Side-chain edits in a minibinder against hypoxanthine phosphoribosyltransferase

This site on hypoxanthine phosphoribosyltransferase posed a mixed chemical problem. Its helix and strands exposed leucine, methionine, isoleucine and phenylalanine side chains, bordered by charges of both signs. A binder had to cover a greasy surface while accommodating polar groups that are costly to take out of water.

Target sequence: MINNDIKNVLISKEEIENKVKELGEEINKDYKNKNLLLVCILKGSLMFMADLMKNVDIYIEIDFMGVSSYGNSIVSSGQVRIMKDLDMCVEGKDILIIEDIIDTGVTLNYICNYIRSKGARSVEIMTLLDKPSGRKVEIEPKYKGFKVGNEFVVGYGLDYAEKYRNLPYIGVLDESVYK

Starting binder, 68 residues: GDPGETPGEDAERDRVFYAAVRDFYAIHEALLRGERPDPEIERRLRAALARYAESNDYRMLKLAYEDL

The two are predicted to dock like this:
Amino acid sequence: MINNDIKNVLISKEEIENKVKELGEEINKDYKNKNLLLVCILKGSLMFMADLMKNVDIYIEIDFMGVSSYGNSIVSSGQVRIMKDLDMCVEGKDILIIEDIIDTGVTLNYICNYIRSKGARSVEIMTLLDKPSGRKVEIEPKYKGFKVGNEFVVGYGLDYAEKYRNLPYIGVLDESVYK
Amino acid sequence: GDPGETPGEDAERDRVFYAAVRDFYAIHEALLRGERPDPEIERRLRAALARYAESNDYRMLKLAYEDL
């Protein structure tokens, strides 16, 4: 069973629901009179974005980008592959990137600069999970849900080997699965 | 799943996935507005989910859709 691979629950379903509600209310407050475009970073942010939208009461537009992490070290090469680019024009819009986790920040830094180069009025980041100990670039999310340490986390869109994304919580993957 | 899929089949599965995500969010937006989703968009999404039922990415999308 998929749950047998989970050492412990780090963030419960209820904790996620409460945090996503809080994050949605921050969007309502800060972007009330702005031309806001939420940009979901697939595939990991799919569930987070869907739940976030339930808690945003202001007018918004949405778009998404499909990016893939190469099997190489992004930190050493800086390579990012865009599998699905934005459909919408970002010129003059306030952009809020919706991310599942920031670890090194390399991919997200590239995406932020890419969107800025297309004429966005502003570019900010909302991340559900922040892993600041892993940073390789200087980047700071405007909104962050939970701080996590060096745990190997899965669930709620986060995967290992294309598994565990459908867990309704964020768990610590048992070391026996990946070592 | 389909073990040993060729690169062309992987690319097609990914392309269809991103289109299916667009359909999912269009349905989600309609429901949030209290509107009936476009039946064509729902049919298209269900077809994609059925086509790639063994893909873990599509299983996640299916669960998100069912939760609507």

Binding was never measured; every structure and outcome here came from a predictive model. Each candidate was made from the incumbent, the best design at that point, and compared with it. Target residues are labelled as such, and all others belong to the binder.

The first candidate, Y18W/Y25I, changed two tyrosines in helix 1. Y18 lay against target L42, G66, M83 and K84, while Y25 touched target M49, A50, M53, I62 and F64 and hydrogen-bonded to the backbone of target L46. The candidate scored far below the start. It could not be placed reliably on the target, so no contacts were available to explain the loss.

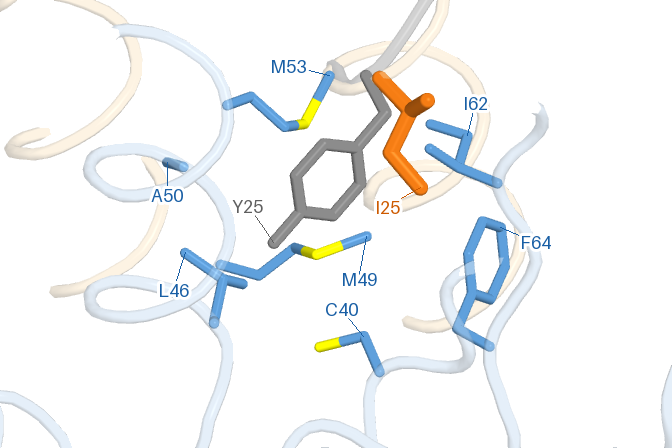
Y25I laid onto the earlier pose, with the old side chain gray, the new one orange and target residues, including L46, M53, I62 and F64, blue. Throughout, dashed lines are the polar contacts of just the one model drawn; the discussion ignores those that don't recur across predictions.

D14N/F24I altered two other helix 1 residues, an aspartate salt-bridged to target K43 and a phenylalanine resting on target A50. Computed binding went down sharply. N14 still hydrogen-bonded to the lysine, but I24 had no steady partner, and Y25 and H28 lost their bonds to the target backbone. Removing the ring may have unsettled the helix, although the lost charge could also have mattered.

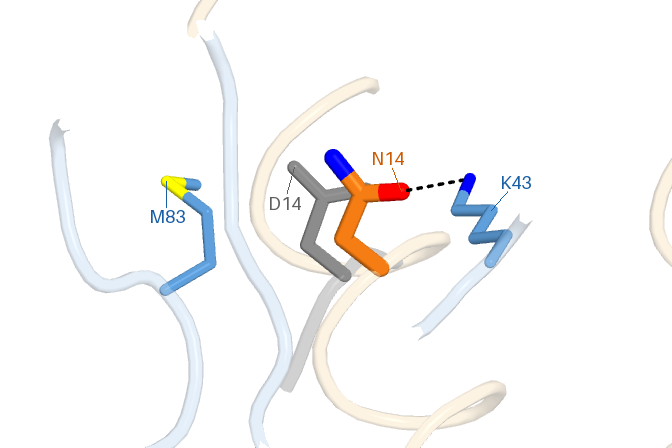
D14N beside target K43 and M83.

D2L/E29M paired a loop position that had no steady target contact with a helix 1 glutamate lying against target I62. It outperformed the start in silico and became the incumbent, carrying both edits forward. L2 stayed free, whereas M29 reached target M53, I60 and I62. Methionine probably suited this nonpolar patch better than a carboxylate did. However, G1 also gained a backbone hydrogen bond to target E162, so the loop edit may have contributed.

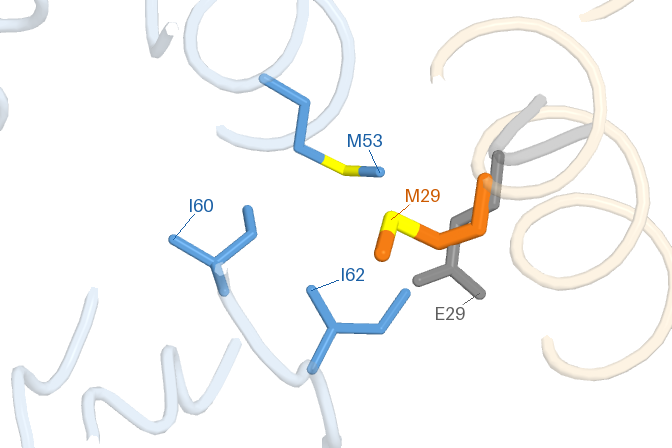
E29M with target M53, I60 and I62.

Y18M/R33I replaced the tyrosine spanning target L42, G66, M83 and K84, along with a helix 1 arginine that now hydrogen-bonded to the backbone of target I60. The calculation strongly disfavored it. M18 retained only target L42 and K84, and isoleucine could not supply the arginine's bond. Reduced coverage and a lost polar link were both plausible costs.

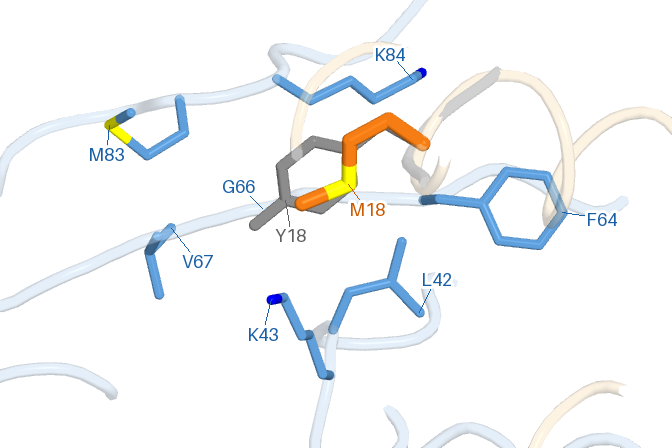
Y18M among target L42, G66, M83 and K84.

In R13K/Y18H, the same tyrosine changed together with a helix 1 arginine that only grazed target E162. This was a much poorer predicted binder than the incumbent. K13 made no lasting contact, H18 touched just target M83 and K84, and D14 lost its salt bridge to target K43. The smaller, more polar ring seemed unable to span the tyrosine's patch.

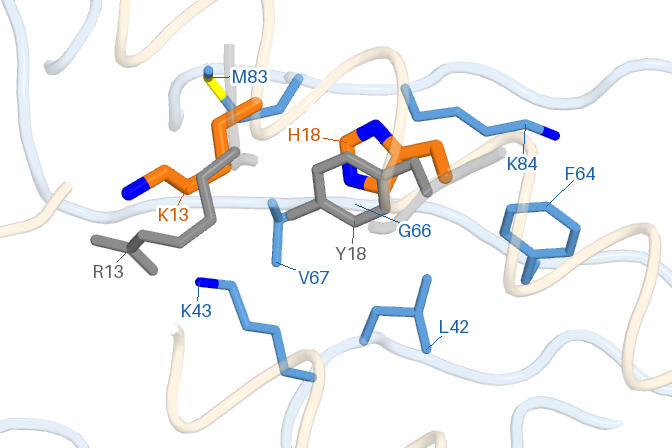
Y18H and R13K, with target L42, K43, G66, M83 and K84.

F17I/D67E involved both contacting helices. F17, in helix 1, leaned on target K43, and D67, in helix 3, formed a salt bridge and a backbone hydrogen bond with target K54 near the acidic target D51. The pair underperformed badly in silico. I17 scarcely reached its lysine, while E67 lost both links to target K54 and stayed near the like charge. Loosening at either lysine could have been responsible.

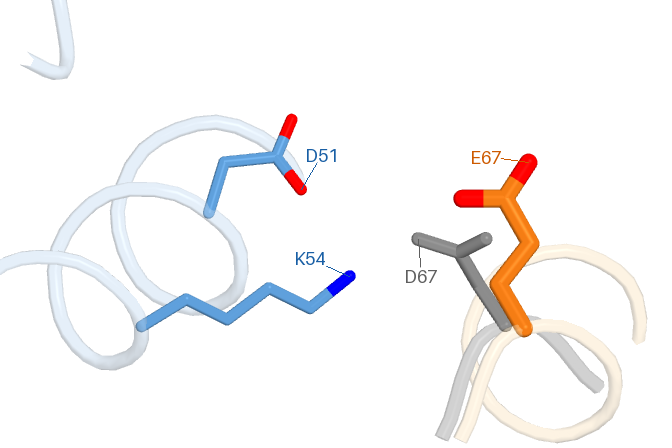
D67E next to target D51 and K54.

H28R/D57E lengthened two side chains. H28, in helix 1, nestled against target A50, M53 and K54 and bonded to the alanine's backbone; D57, in helix 3, paired with target K43 and R165. The candidate scored below the incumbent. R28 kept the backbone bond but packed only against target M53, and E57 lost target R165 and approached target E162. Both positions appeared sensitive to reach, even where charge was conserved.

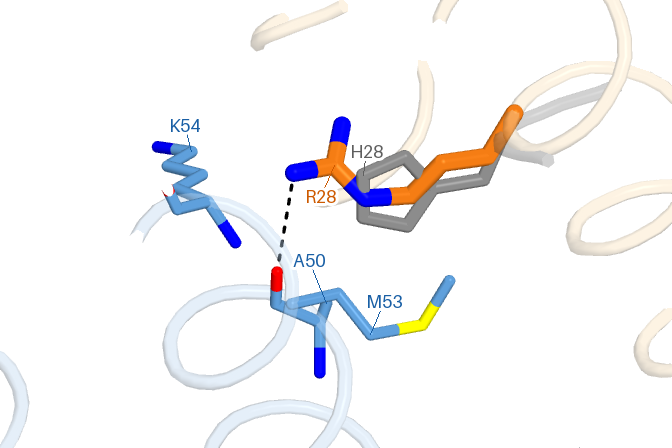
H28R with target A50, M53 and K54.

F17W/F24G enlarged the ring on target K43 and removed the one on target A50. Computed binding fell steeply. W17 added contacts with target L42 and L46, but G24 had no stable contact, and Y25 lost its bond to the backbone of target L46. Glycine leaves a gap and tends to destabilize helices, which may have outweighed anything the tryptophan offered.

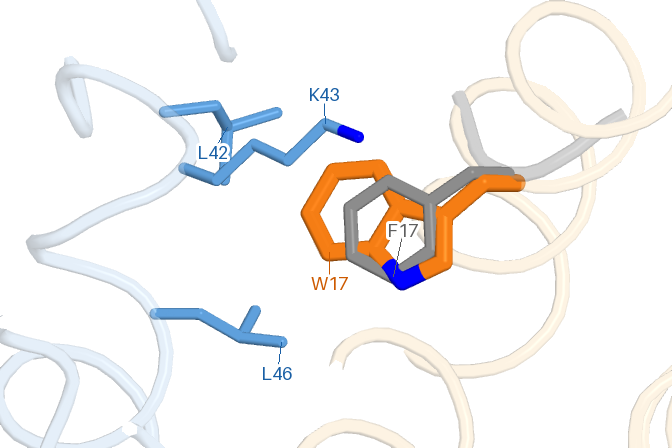
F17W against target L42, K43 and L46.

G1R/Y18I changed the terminal glycine, whose backbone bonded to target E162, and the tyrosine lying across target L42, G66, M83 and K84. It ranked far below the incumbent. R1 merely brushed the glutamate, I18 held only target K84, and N56 lost its bonds to the backbones of target Y164 and R165. A short, branched side chain was probably a poor substitute for the broad ring.

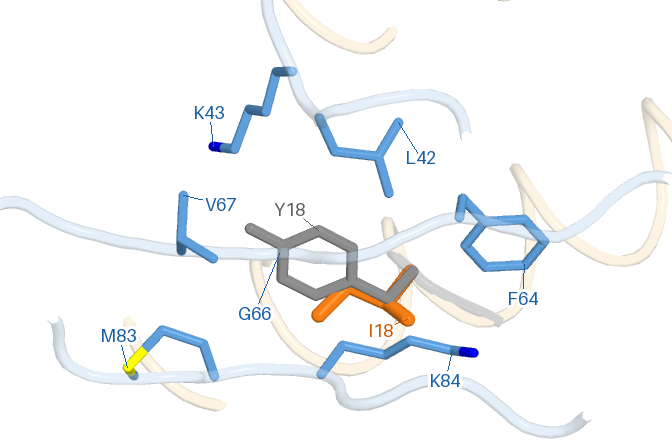
Y18I near target L42, G66, M83 and K84.

Y18W/R33E placed a larger ring on that same patch and reversed the charge of the arginine bonded to target I60. It was heavily disfavored by the calculation. W18 touched target L42, K43, G66 and K84 but missed target M83, and E33 found no steady partner. Together with the earlier substitutions, this suggested that tyrosine's particular shape mattered more than bulk, though position 18 was never edited alone.

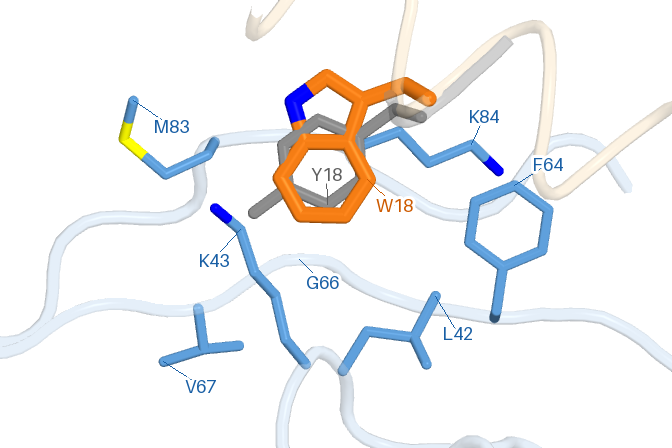
Y18W with target L42, K43, G66, M83 and K84.

R33K/M60R shortened the residue bonded to target I60 and put a charge on helix 3, where methionine had rested among target L46, M47, R165 and N166. The result was a far poorer predicted binder, with no dependable pose. Burying arginine beside nonpolar residues and another arginine would be expected to be costly, but no modelled contacts could support that reading.

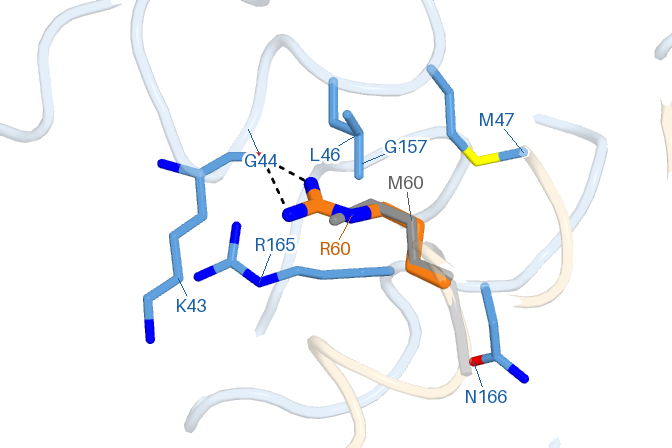
M60R with target L46, M47, R165 and N166.

F17Y/F24M added a hydroxyl to the ring on target K43 and swapped the ring on target A50 for a flexible chain. It underperformed by a wide margin in silico. Y17 kept its contact, but M24 only skimmed target L46, and H28 lost its bond to the backbone of target A50. Every replacement of F24 had coincided with a lost hydrogen bond nearby, suggesting that its ring helped seat the helix.

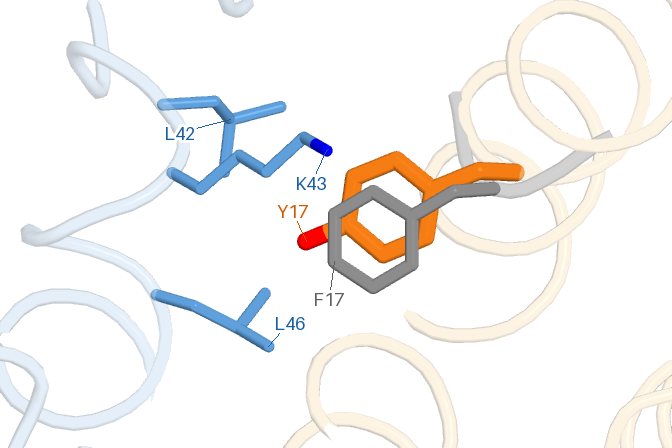
F17Y beside target L42, K43 and L46.

R13K/R33L replaced two arginines, one glancing off target E162 and the other bonded to the backbone of target I60. Computed binding went down. Neither new side chain engaged the target steadily, and N56 lost its bonds to target Y164 and R165, so missing polar links were a likely cause. The drop was milder than with R13K/Y18H or Y18M/R33I, which pointed indirectly to the tyrosine's importance.

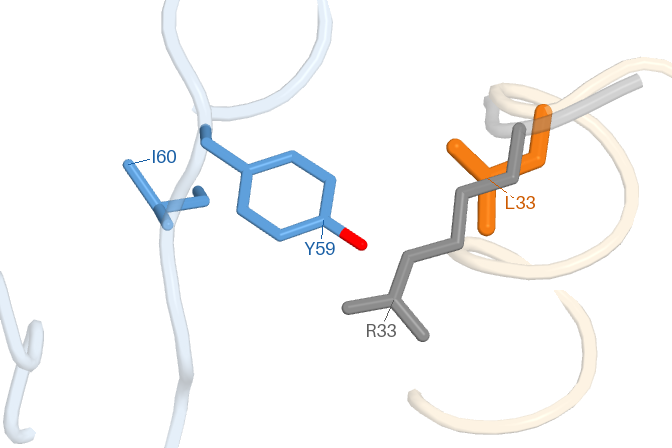
R33L near target Y59 and I60.

D14F/L63F introduced phenylalanines in place of the aspartate paired with target K43 and a helix 3 leucine touching target N166. The candidate scored about level with the incumbent and was not kept. F14 spread over target L42, K43, G66, M83 and K84, taking over part of Y18's patch, while F63 had no steady contact. The new packing may have roughly repaid the interactions given up.

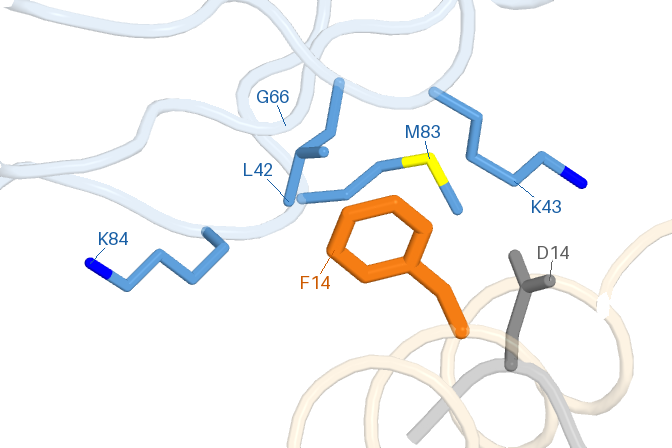
D14F among target L42, K43, G66, M83 and K84.

D14E/R22K conserved two charges on helix 1. D14 paired with target K43, while R22 lay on target F64 and paired with target D87, close to target K84. Computed binding was essentially unchanged, and the incumbent stayed. Both salt bridges survived, and although K22 left target F64, Y25 picked up that contact. These ion pairs apparently tolerated some variation in length.

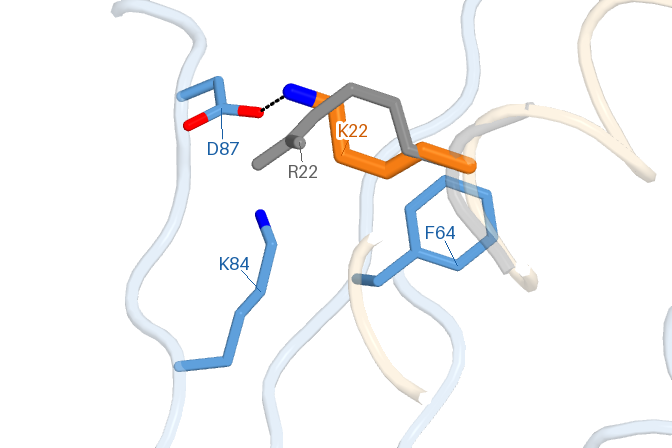
R22K with target F64, K84 and D87.

D10K/Y25L reversed a helix 1 charge that had no steady partner and replaced the tyrosine that touched target M49, M53 and I62 and bonded to the backbone of target L46. The calculation favored it, and both edits passed into the new incumbent. K10 formed a salt bridge with target E162 despite the nearby target K43. L25 settled against target M53, I62 and F64, while Y18 gained target F64 and F24 gained target L46. The ion pair, closer nonpolar packing or both could explain the gain. Isoleucine had been tried here only alongside Y18W, so that result said little about position 25 itself.

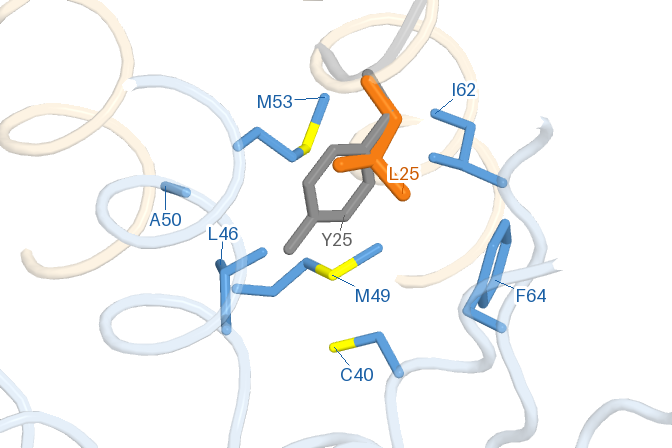
Y25L with target L46, M49, M53, I62 and F64.

K10R/R22E exchanged the lysine now paired with target E162 and reversed the charge facing target D87. The calculation barely distinguished it from the incumbent, which was retained. R10 preserved its salt bridge, and E22 still lay on target F64 but now faced a like charge. The contacts did not explain this tolerance; perhaps the bridge to target D87 contributed little, or R10 compensated.

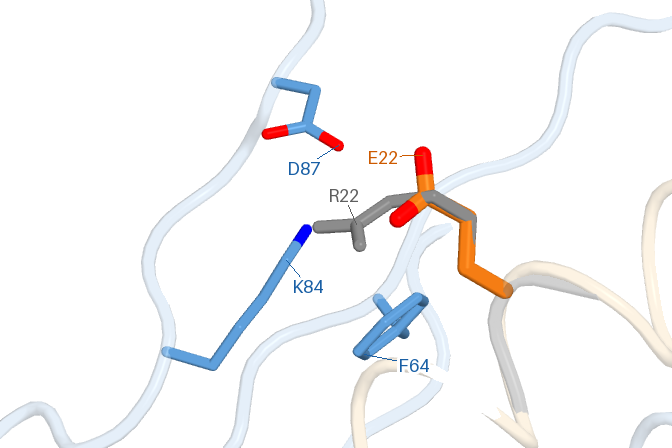
R22E beside target F64, K84 and D87.

H28Y/R59L replaced the histidine seated on target A50, M53 and K54 and a helix 3 arginine that hardly reached target N166. It was a poorer predicted binder than the incumbent. L59 packed against the asparagine, but Y28 took up a different position, touching target M53 and I62 and bonding to the backbone of target I60. Y18 and R22 both lost target F64, suggesting that the larger ring had shifted helix 1.

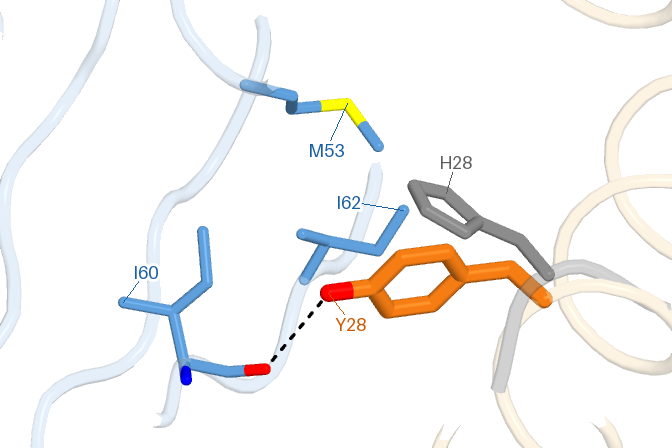
H28Y with target M53, I60 and I62, the old binder laid onto the new pose.

The best design overall carried D2L/D10K/Y25L/E29M. It scored far above the start, and its interface was predicted with confidence.

Final sequence: GLPGETPGEKAERDRVFYAAVRDFLAIHMALLRGERPDPEIERRLRAALARYAESNDYRMLKLAYEDL

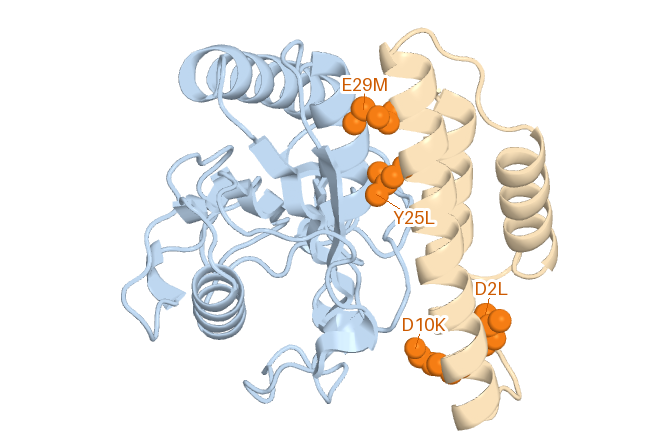
The whole final complex, with the target pale blue, the binder pale orange and side chains that differ from the start as orange spheres.

The predictions favored a largely nonpolar face on helix 1. It used tyrosine at 18 across target L42, F64, G66, M83 and K84, with V21 alongside, and phenylalanines at 17, on target K43, and at 24, on target L46 and A50. Leucine at 25, methionine at 29 and L32 covered the patch around target M53 and I62, while histidine at 28 bonded to the backbone of target A50. On helix 3, M60 supplied nonpolar packing against target L46 and M47.

Around that core, the calculation favored matched polar partners: a basic residue at 10 for target E162, aspartate at 57 for target K43 and R165, aspartate at 67 for target K54, and N56 along the target loop from E162 to N166. Positions 14 and 22 looked the most tolerant. The predictions argued against replacing Y18, F24 or R33, enlarging H28, lengthening the helix 3 aspartates or putting a charge at 60. Because all edits came in pairs, each of these single-position preferences remained an inference.